User: The target is a HIRAN domain-containing protein from Microbacteriaceae: MKLFSFGRSDSDPLPAGDRGSGKLDDYDYELRPKSKRGDTFLGIADSLPHQDELARVHALGEEEITAVIPRRTIEEERTDAPMPVRLFANHRPTDLVGYVPRGLENVVEAALARLTEAGKQPRIPARIVKGKGGLRVQLLMHETRG

The starting minibinder is: SEHVSLDDVVDPIMYKVVARVNRTLRRLIRRGASPRRMIRIIRRLLRRLLRKYVREIAREYGGIFPEMAVSLLKYDIRRFRRRVVRTLRAQ

The two are predicted to dock like this:
Amino acid sequence: MKLFSFGRSDSDPLPAGDRGSGKLDDYDYELRPKSKRGDTFLGIADSLPHQDELARVHALGEEEITAVIPRRTIEEERTDAPMPVRLFANHRPTDLVGYVPRGLENVVEAALARLTEAGKQPRIPARIVKGKGGLRVQLLMHETRG
Amino acid sequence: SEHVSLDDVVDPIMYKVVARVNRTLRRLIRRGASPRRMIRIIRRLLRRLLRKYVREIAREYGGIFPEMAVSLLKYDIRRFRRRVVRTLRAQ
């Protein structure tokens, strides 16, 4: 019997531009030294096909952008369906700008639930930053905690 | 500020998990274990390893990072377990 190996690209693939969506190169987070409440950012996956939309949103210059991420249905959870990400800017949702990284869907859904329980809109604070290959979206996960 | 990459935390853990499963499978195959016995043993091993590494992540990191790293680790282990079980059932 053949032995097994692990590679992140061996996970269930999203579209080709998102293979290995759990790669941490795009998912770094910042900690303040010796702090348990440091800033934590979650970079979304598959933003390269959406550069025109990201550039349009970035040019608006809004300081407070949020991410609109529809909650999965029970069937979508059962099949590990990807979670598409849109931004909310200029009082309306944008076109698709990427996906929640594979393996992090439950974290994002927990963040949305926390916002709802706190009486807030279920939209996660976000920012557009320059990254490898273009504009990227980071979810400000630290801002979803009470 | 100090940056900690999820890949730098989770991938080394998965390499260790895979190595441990491979060693266990080699031993079970030498002893003539049935596929059903091997699946049972590997499921139990993966649960134990997951608990071990979740505790290690929680001890090492603060903030929301442990939640993210644990979620990714659970996802990777679940998918790896599925591959192993599927392969063993095809025996």

How does it sit?

Reply: Binder helices 1 and 3 flank the target's N-terminal loop, gathering hydrophobic side chains around target M1, F4 and F6. Binder D7, D11 and D76 form salt bridges with target R8. Helix 3 also runs past target G103 toward T40 and M141. Every structure and outcome here comes from computation, not an assay.

User: Do L72F and R79Y together favour binding or disfavour it?

Reply: They are predicted to disfavour it, so the baseline stays the starting design. Binder L72 packs against target R8, while binder R79 touches target S11 and pairs with D12. Tyrosine gives up that charge, but the variant has no reliable pose to show which change matters.

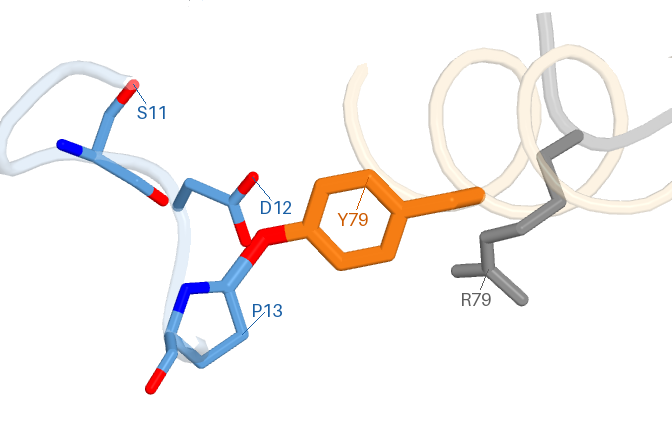
R79Y near target S11, D12 and P13, with the old side chain gray, the new one orange and target residues blue. Only one of the repeated predictions is pictured each time, with dashes for its possible hydrogen bonds; the text follows the consensus of the predictions, so the two can differ.

User: Would Y15R with Y75L count as affinity-maturing?

Reply: No, predicted affinity erodes sharply, and both are dropped. Binder Y15 lies against target F6, and binder Y75 against target R102 and G103. Losing two aromatic faces may be the cost, though the new placement is too uncertain to tell.

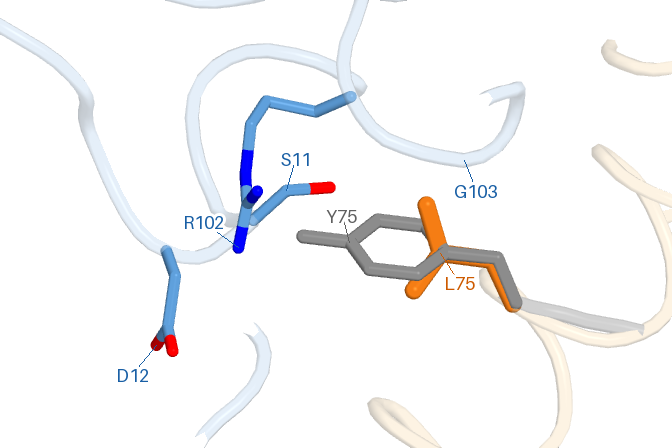
Y75L laid onto the earlier pose, near target S11, D12, R102 and G103.

User: Is the D7S variant expected to keep, gain or lose binding?

Reply: It is likely to gain binding, and becomes the baseline. Binder D7 pairs with target R8 and hydrogen-bonds to the backbone of target L24; serine only grazes R8. Elsewhere, binder R79 gains a hydrogen bond to the target's S11 backbone. Perhaps the aspartate is surplus, with binder D11 and D76 already serving target R8.

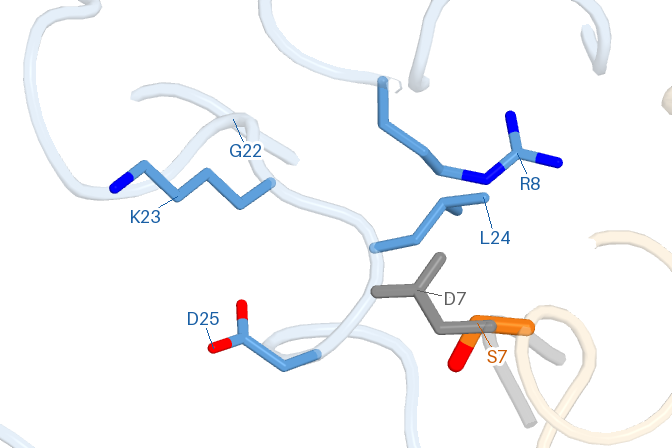
D7S near target R8, L24 and D25.

User: If L72V and Y75E were the only differences from the baseline, would binding remain the same?

Reply: No, predicted binding falls steeply, so neither is kept. Valine shortens the side chain meeting target R8. Glutamate replaces a ring that covers target R102 and G103 and now hydrogen-bonds to target D12. It might repel D12, but no dependable pose emerges.

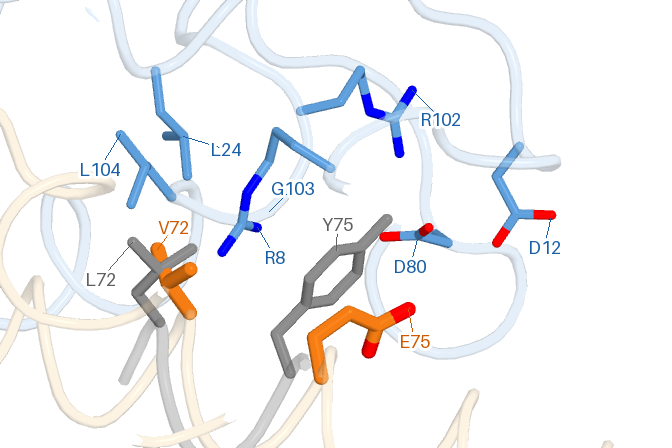
Y75E and L72V near target R8, D12, R102 and G103.

User: Do I64M and L72M favour binding or disfavour it?

Reply: Neither, the prediction suggests, and the baseline stands. Binder M64 keeps isoleucine's contacts with target T40 and M141 and adds R145. Binder M72 still meets target R8 and gains a backbone hydrogen bond with target G103, while binder M68 loses target L42. Flexible, nonpolar methionine seems an adequate substitute at both sites.

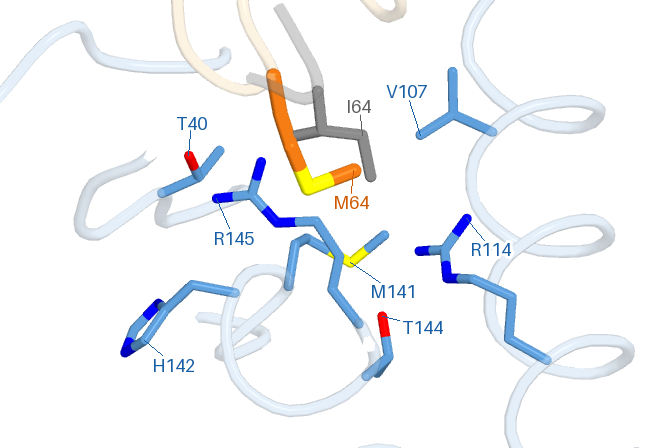
I64M near target T40, M141 and R145.

User: Would M14L with E60L mature affinity?

Reply: No, modelled affinity erodes, and the pair is set aside. Binder L14 still touches target F6, and position 60 merely trades a glancing contact with target K34 for one with R32. The losses appear in helix 3, where binder L72 leaves target R8 and binder R79 leaves target S11, possibly an indirect effect of repacking.

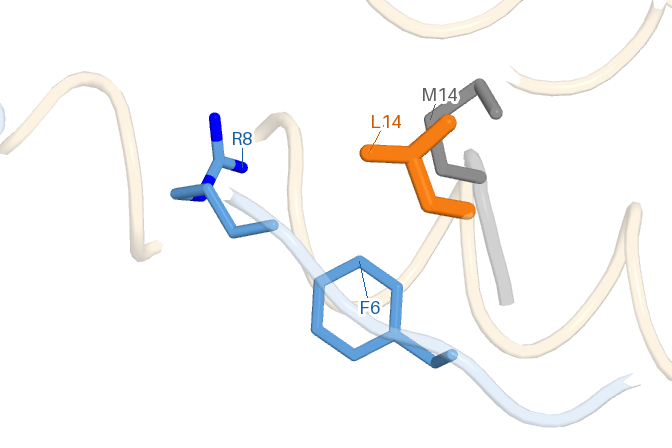
M14L near target F6 and R8.

User: Should M68Q with L72D keep, gain or lose binding?

Reply: It is expected to lose a great deal, and is discarded. Binder M68 rests on target T40 and L42, and binder L72 on target R8. No trustworthy pose results, but burying polar groups in place of these hydrophobic ones is plausibly costly, even beside an arginine.

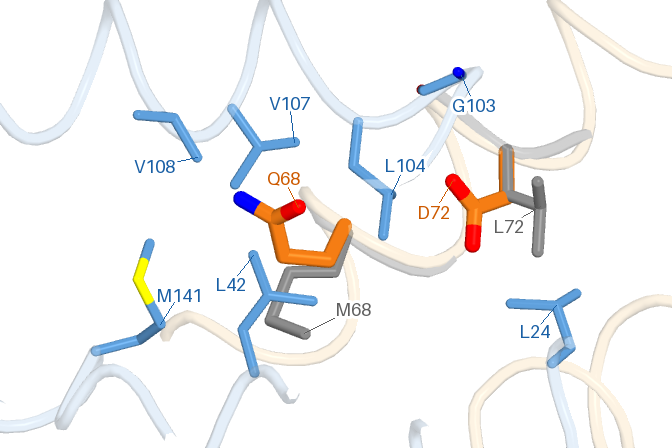
M68Q and L72D laid onto the earlier pose, near target L24, L42, L104 and V107.

User: With only S7V and M14R, would binding stay the same?

Reply: No, it decreases in the prediction, so the baseline holds. Both new side chains reach target L24, and binder R14 keeps methionine's contact with target F6. However, binder D11 loses target F6 and its salt bridge to R8, and binder L6 loses target L104. Those losses may outweigh the additions.

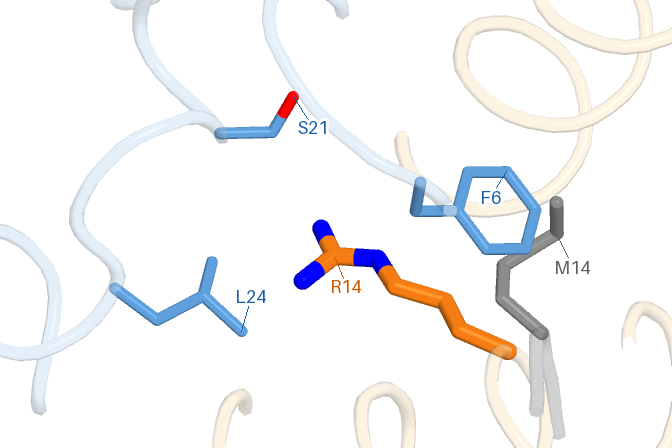
M14R near target F6, S21 and L24.

User: Do S71M and R79N favour binding or disfavour it?

Reply: They strongly disfavour predicted binding and are not retained. Binder S71 hydrogen-bonds to the target's G103 backbone, which methionine's bulkier side chain cannot reproduce. Asparagine lacks the reach and charge that binder R79 offers target S11 and D12. With the pose unresolved, either could be responsible.

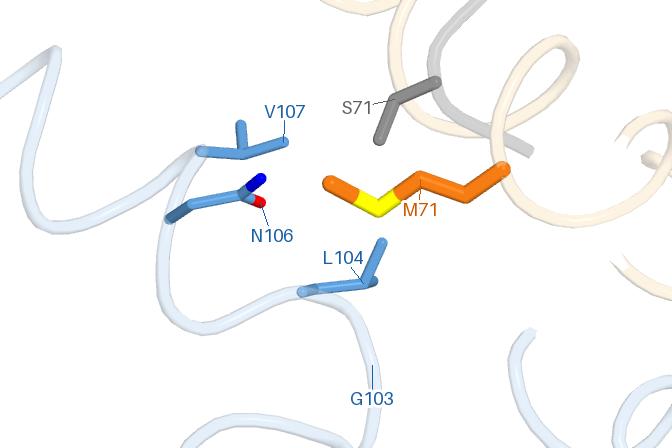
S71M near target G103, L104, N106 and V107.

User: Is I64V with D76F affinity-maturing?

Reply: No, computed affinity declines, leaving the baseline in place. Binder V64 keeps target T40 and M141 and adds R145. Binder F76 still touches target F6 and reaches L24, but forfeits aspartate's salt bridge with target R8, and binder L72 also loses R8. That makes position 76 the likelier cause, though it is not isolated.

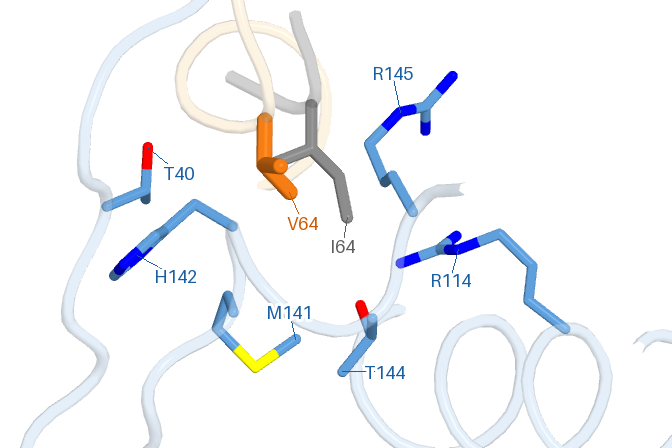
I64V near target T40, M141 and R145.

User: Will L6W with L72E keep, gain or lose binding?

Reply: It is likely to lose heavily, and goes no further. Binder L6 fits against target Y29 and L104, where tryptophan may be too large. Glutamate could in principle pair with target R8, which binder L72 touches, yet neither variant with an acid here yields a convincing pose.

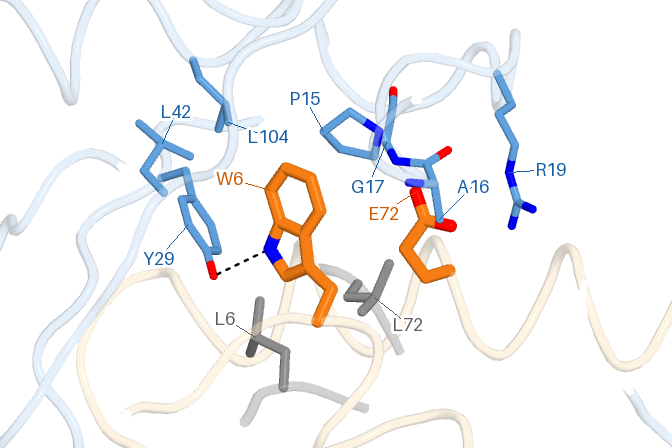
L6W and L72E near target Y29, L42 and L104.

User: If only S7R and R36E differed, would binding be unchanged?

Reply: No, predicted binding increases, and both join the baseline. Binder R7 packs against target R8, which serine only brushes, while position 36 has no lasting target contact either way. Arginines can stack despite their like charges, and both changes shift the binder's charge distribution, so the credit cannot be divided.

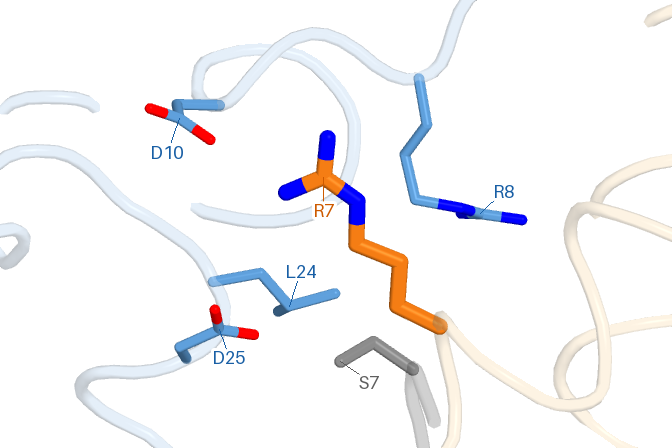
S7R near target R8, D10, L24 and D25.

User: Do N22E and R82Y favour binding or disfavour it?

Reply: They disfavour it greatly in the model, so both are left out. Binder N22 packs against target L3 and F4 and hydrogen-bonds to the F4 backbone. Glutamate bonds to both backbones and touches target K2, but in a shifted pose. Binder Y82 exchanges arginine's salt bridge with target D80 for contact with P15. Binder V18, R26 and L88 all lose contacts, suggesting a disturbed grip on the target's N-terminus.

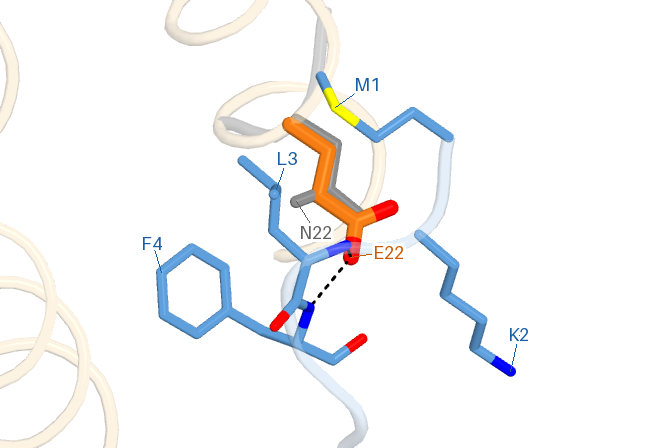
N22E near target M1, K2, L3 and F4, with the old binder laid onto the new pose.

User: Would V10A with Y75F mature affinity?

Reply: No, predicted affinity stays about flat, and the baseline is unchanged. Binder position 10 only skims target R8 either way. Binder F75 retains tyrosine's packing against target D80, R102 and G103, although binder F65 loses target L31. Given the leucine and glutamate variants, the ring seems more important than its hydroxyl.

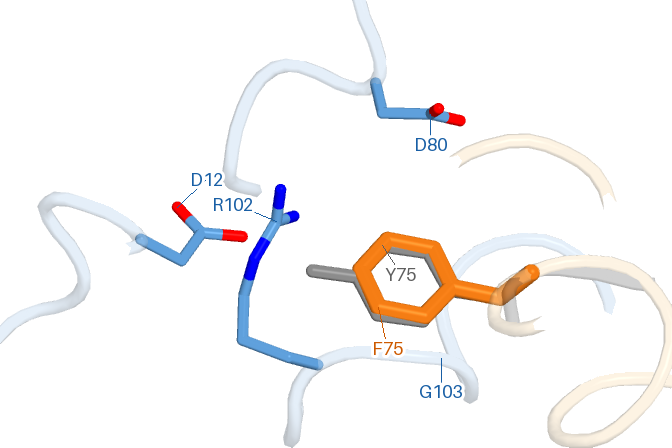
Y75F near target D12, D80, R102 and G103.

User: Is N22W with F65W expected to keep, gain or lose binding?

Reply: It is likely to lose binding, so it is passed over. Binder W22 touches target M1 instead of L3 and F4, losing the backbone hydrogen bond. Binder W65 gives up target L31 and just reaches T40. The pose moves, and binder D11 and Y15 leave target F6, perhaps displaced by the added bulk.

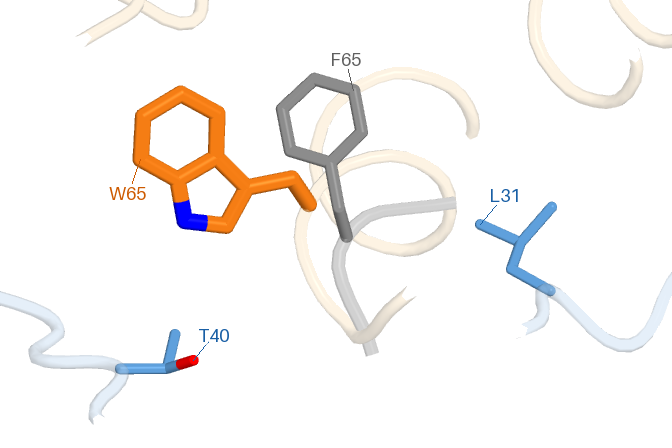
F65W near target L31 and T40.

User: With V54E and P66K as the only differences, would binding remain the same?

Reply: No, it is predicted to increase, and this becomes the baseline. Neither position holds a steady target contact before or after. Binder R79 gains target P13, while binder E67 loses target V107, which hardly explains the result. Replacing proline might steady helix 3, but that is conjecture.

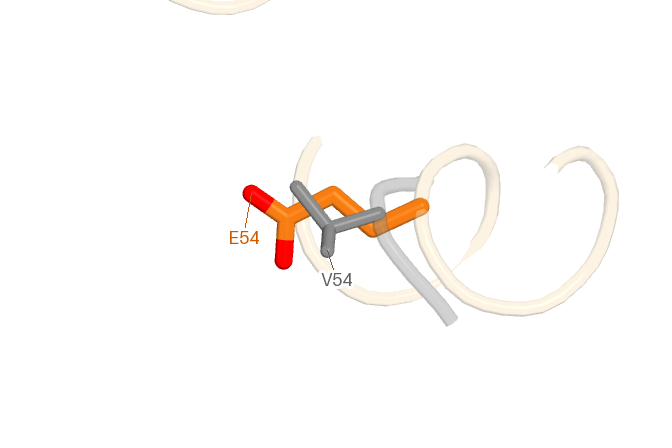
V54E, with no target residue close enough to be drawn.

User: Do E2D and E67W favour binding or disfavour it?

Reply: Predicted binding suffers badly, and neither is adopted. Binder position 2 remains marginal, near target R32 and P33. Binder W67 packs against target V107 and A110 but abandons glutamate's salt bridge with R114, and binder S71 loses its bond to target G103. The new packing apparently cannot replace those polar links.

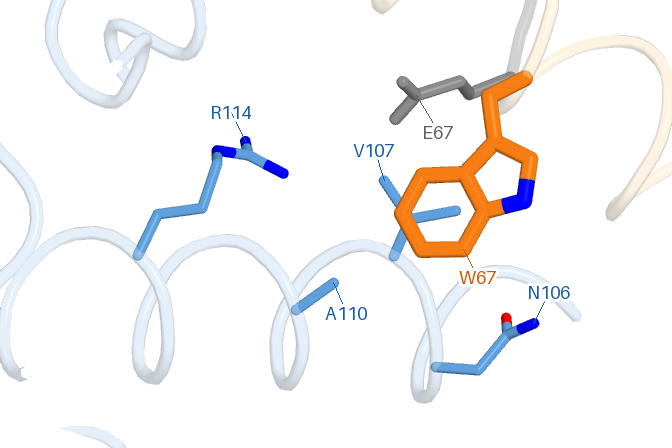
E67W near target V107, A110 and R114.

User: Would N22Q with F65Y be affinity-maturing?

Reply: No, expected affinity erodes, so the baseline stays. Binder Q22 keeps the bond to the target's F4 backbone but packs against F4 instead of L3. Binder Y65 meets target Y29, whereas phenylalanine grazes T40. Binder R26 loses target L3 and binder L88 loses target M1, hinting that even one extra methylene at 22 may unsettle this loop.

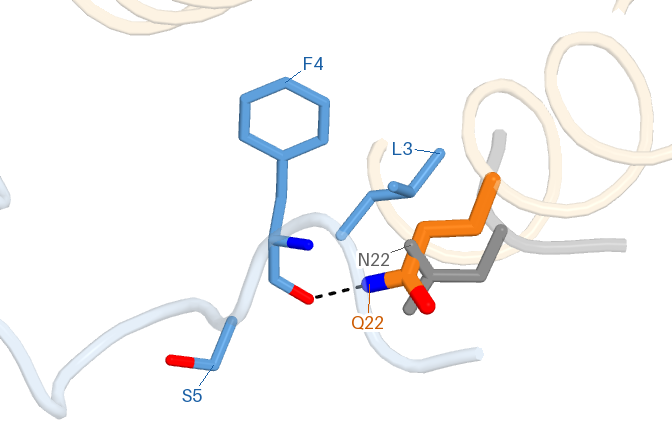
N22Q near target L3, F4 and S5.

User: Which design comes out best?

Reply: The one carrying D7R, R36E, V54E and P66K, with a confidently modelled interface and far better predicted binding than the start: SEHVSLRDVVDPIMYKVVARVNRTLRRLIRRGASPERMIRIIRRLLRRLLRKYEREIAREYGGIFKEMAVSLLKYDIRRFRRRVVRTLRAQ

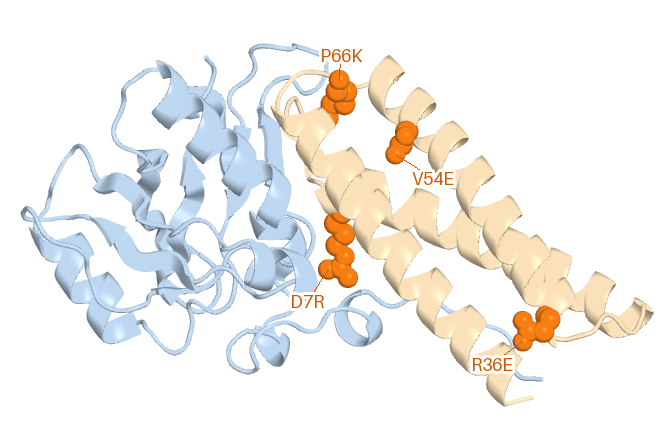
The whole final complex, with the target pale blue, the binder pale orange and side chains that differ from the start as orange spheres.

User: What does this target want from a binder?

Reply: The predictions favour a hydrophobic cradle for its N-terminal loop: binder M14 and Y15 against target F6; V18, L25, F80 and V84 against target F4; and I29 and L88 against target M1. Binder L6 and M68 cover target L104 and L42, respectively. Leucine or methionine suits binder position 72, isoleucine or methionine 64, and an aromatic ring 75.

They also favour retaining the polar anchors: binder D11 and D76 for target R8, E67 for target R114, and N22, S71 and R79 for the target backbone at F4, G103 and S11. At binder position 7, serine or arginine fares better than aspartate, and the remaining retained changes lie away from the interface.

What they suggest avoiding is acid at binder positions 72 or 75, extra bulk at 6, 22 or 71, and trading the salt bridges at 67 or 76 for aromatic packing. Those cautions all come from paired changes, so each is an inference.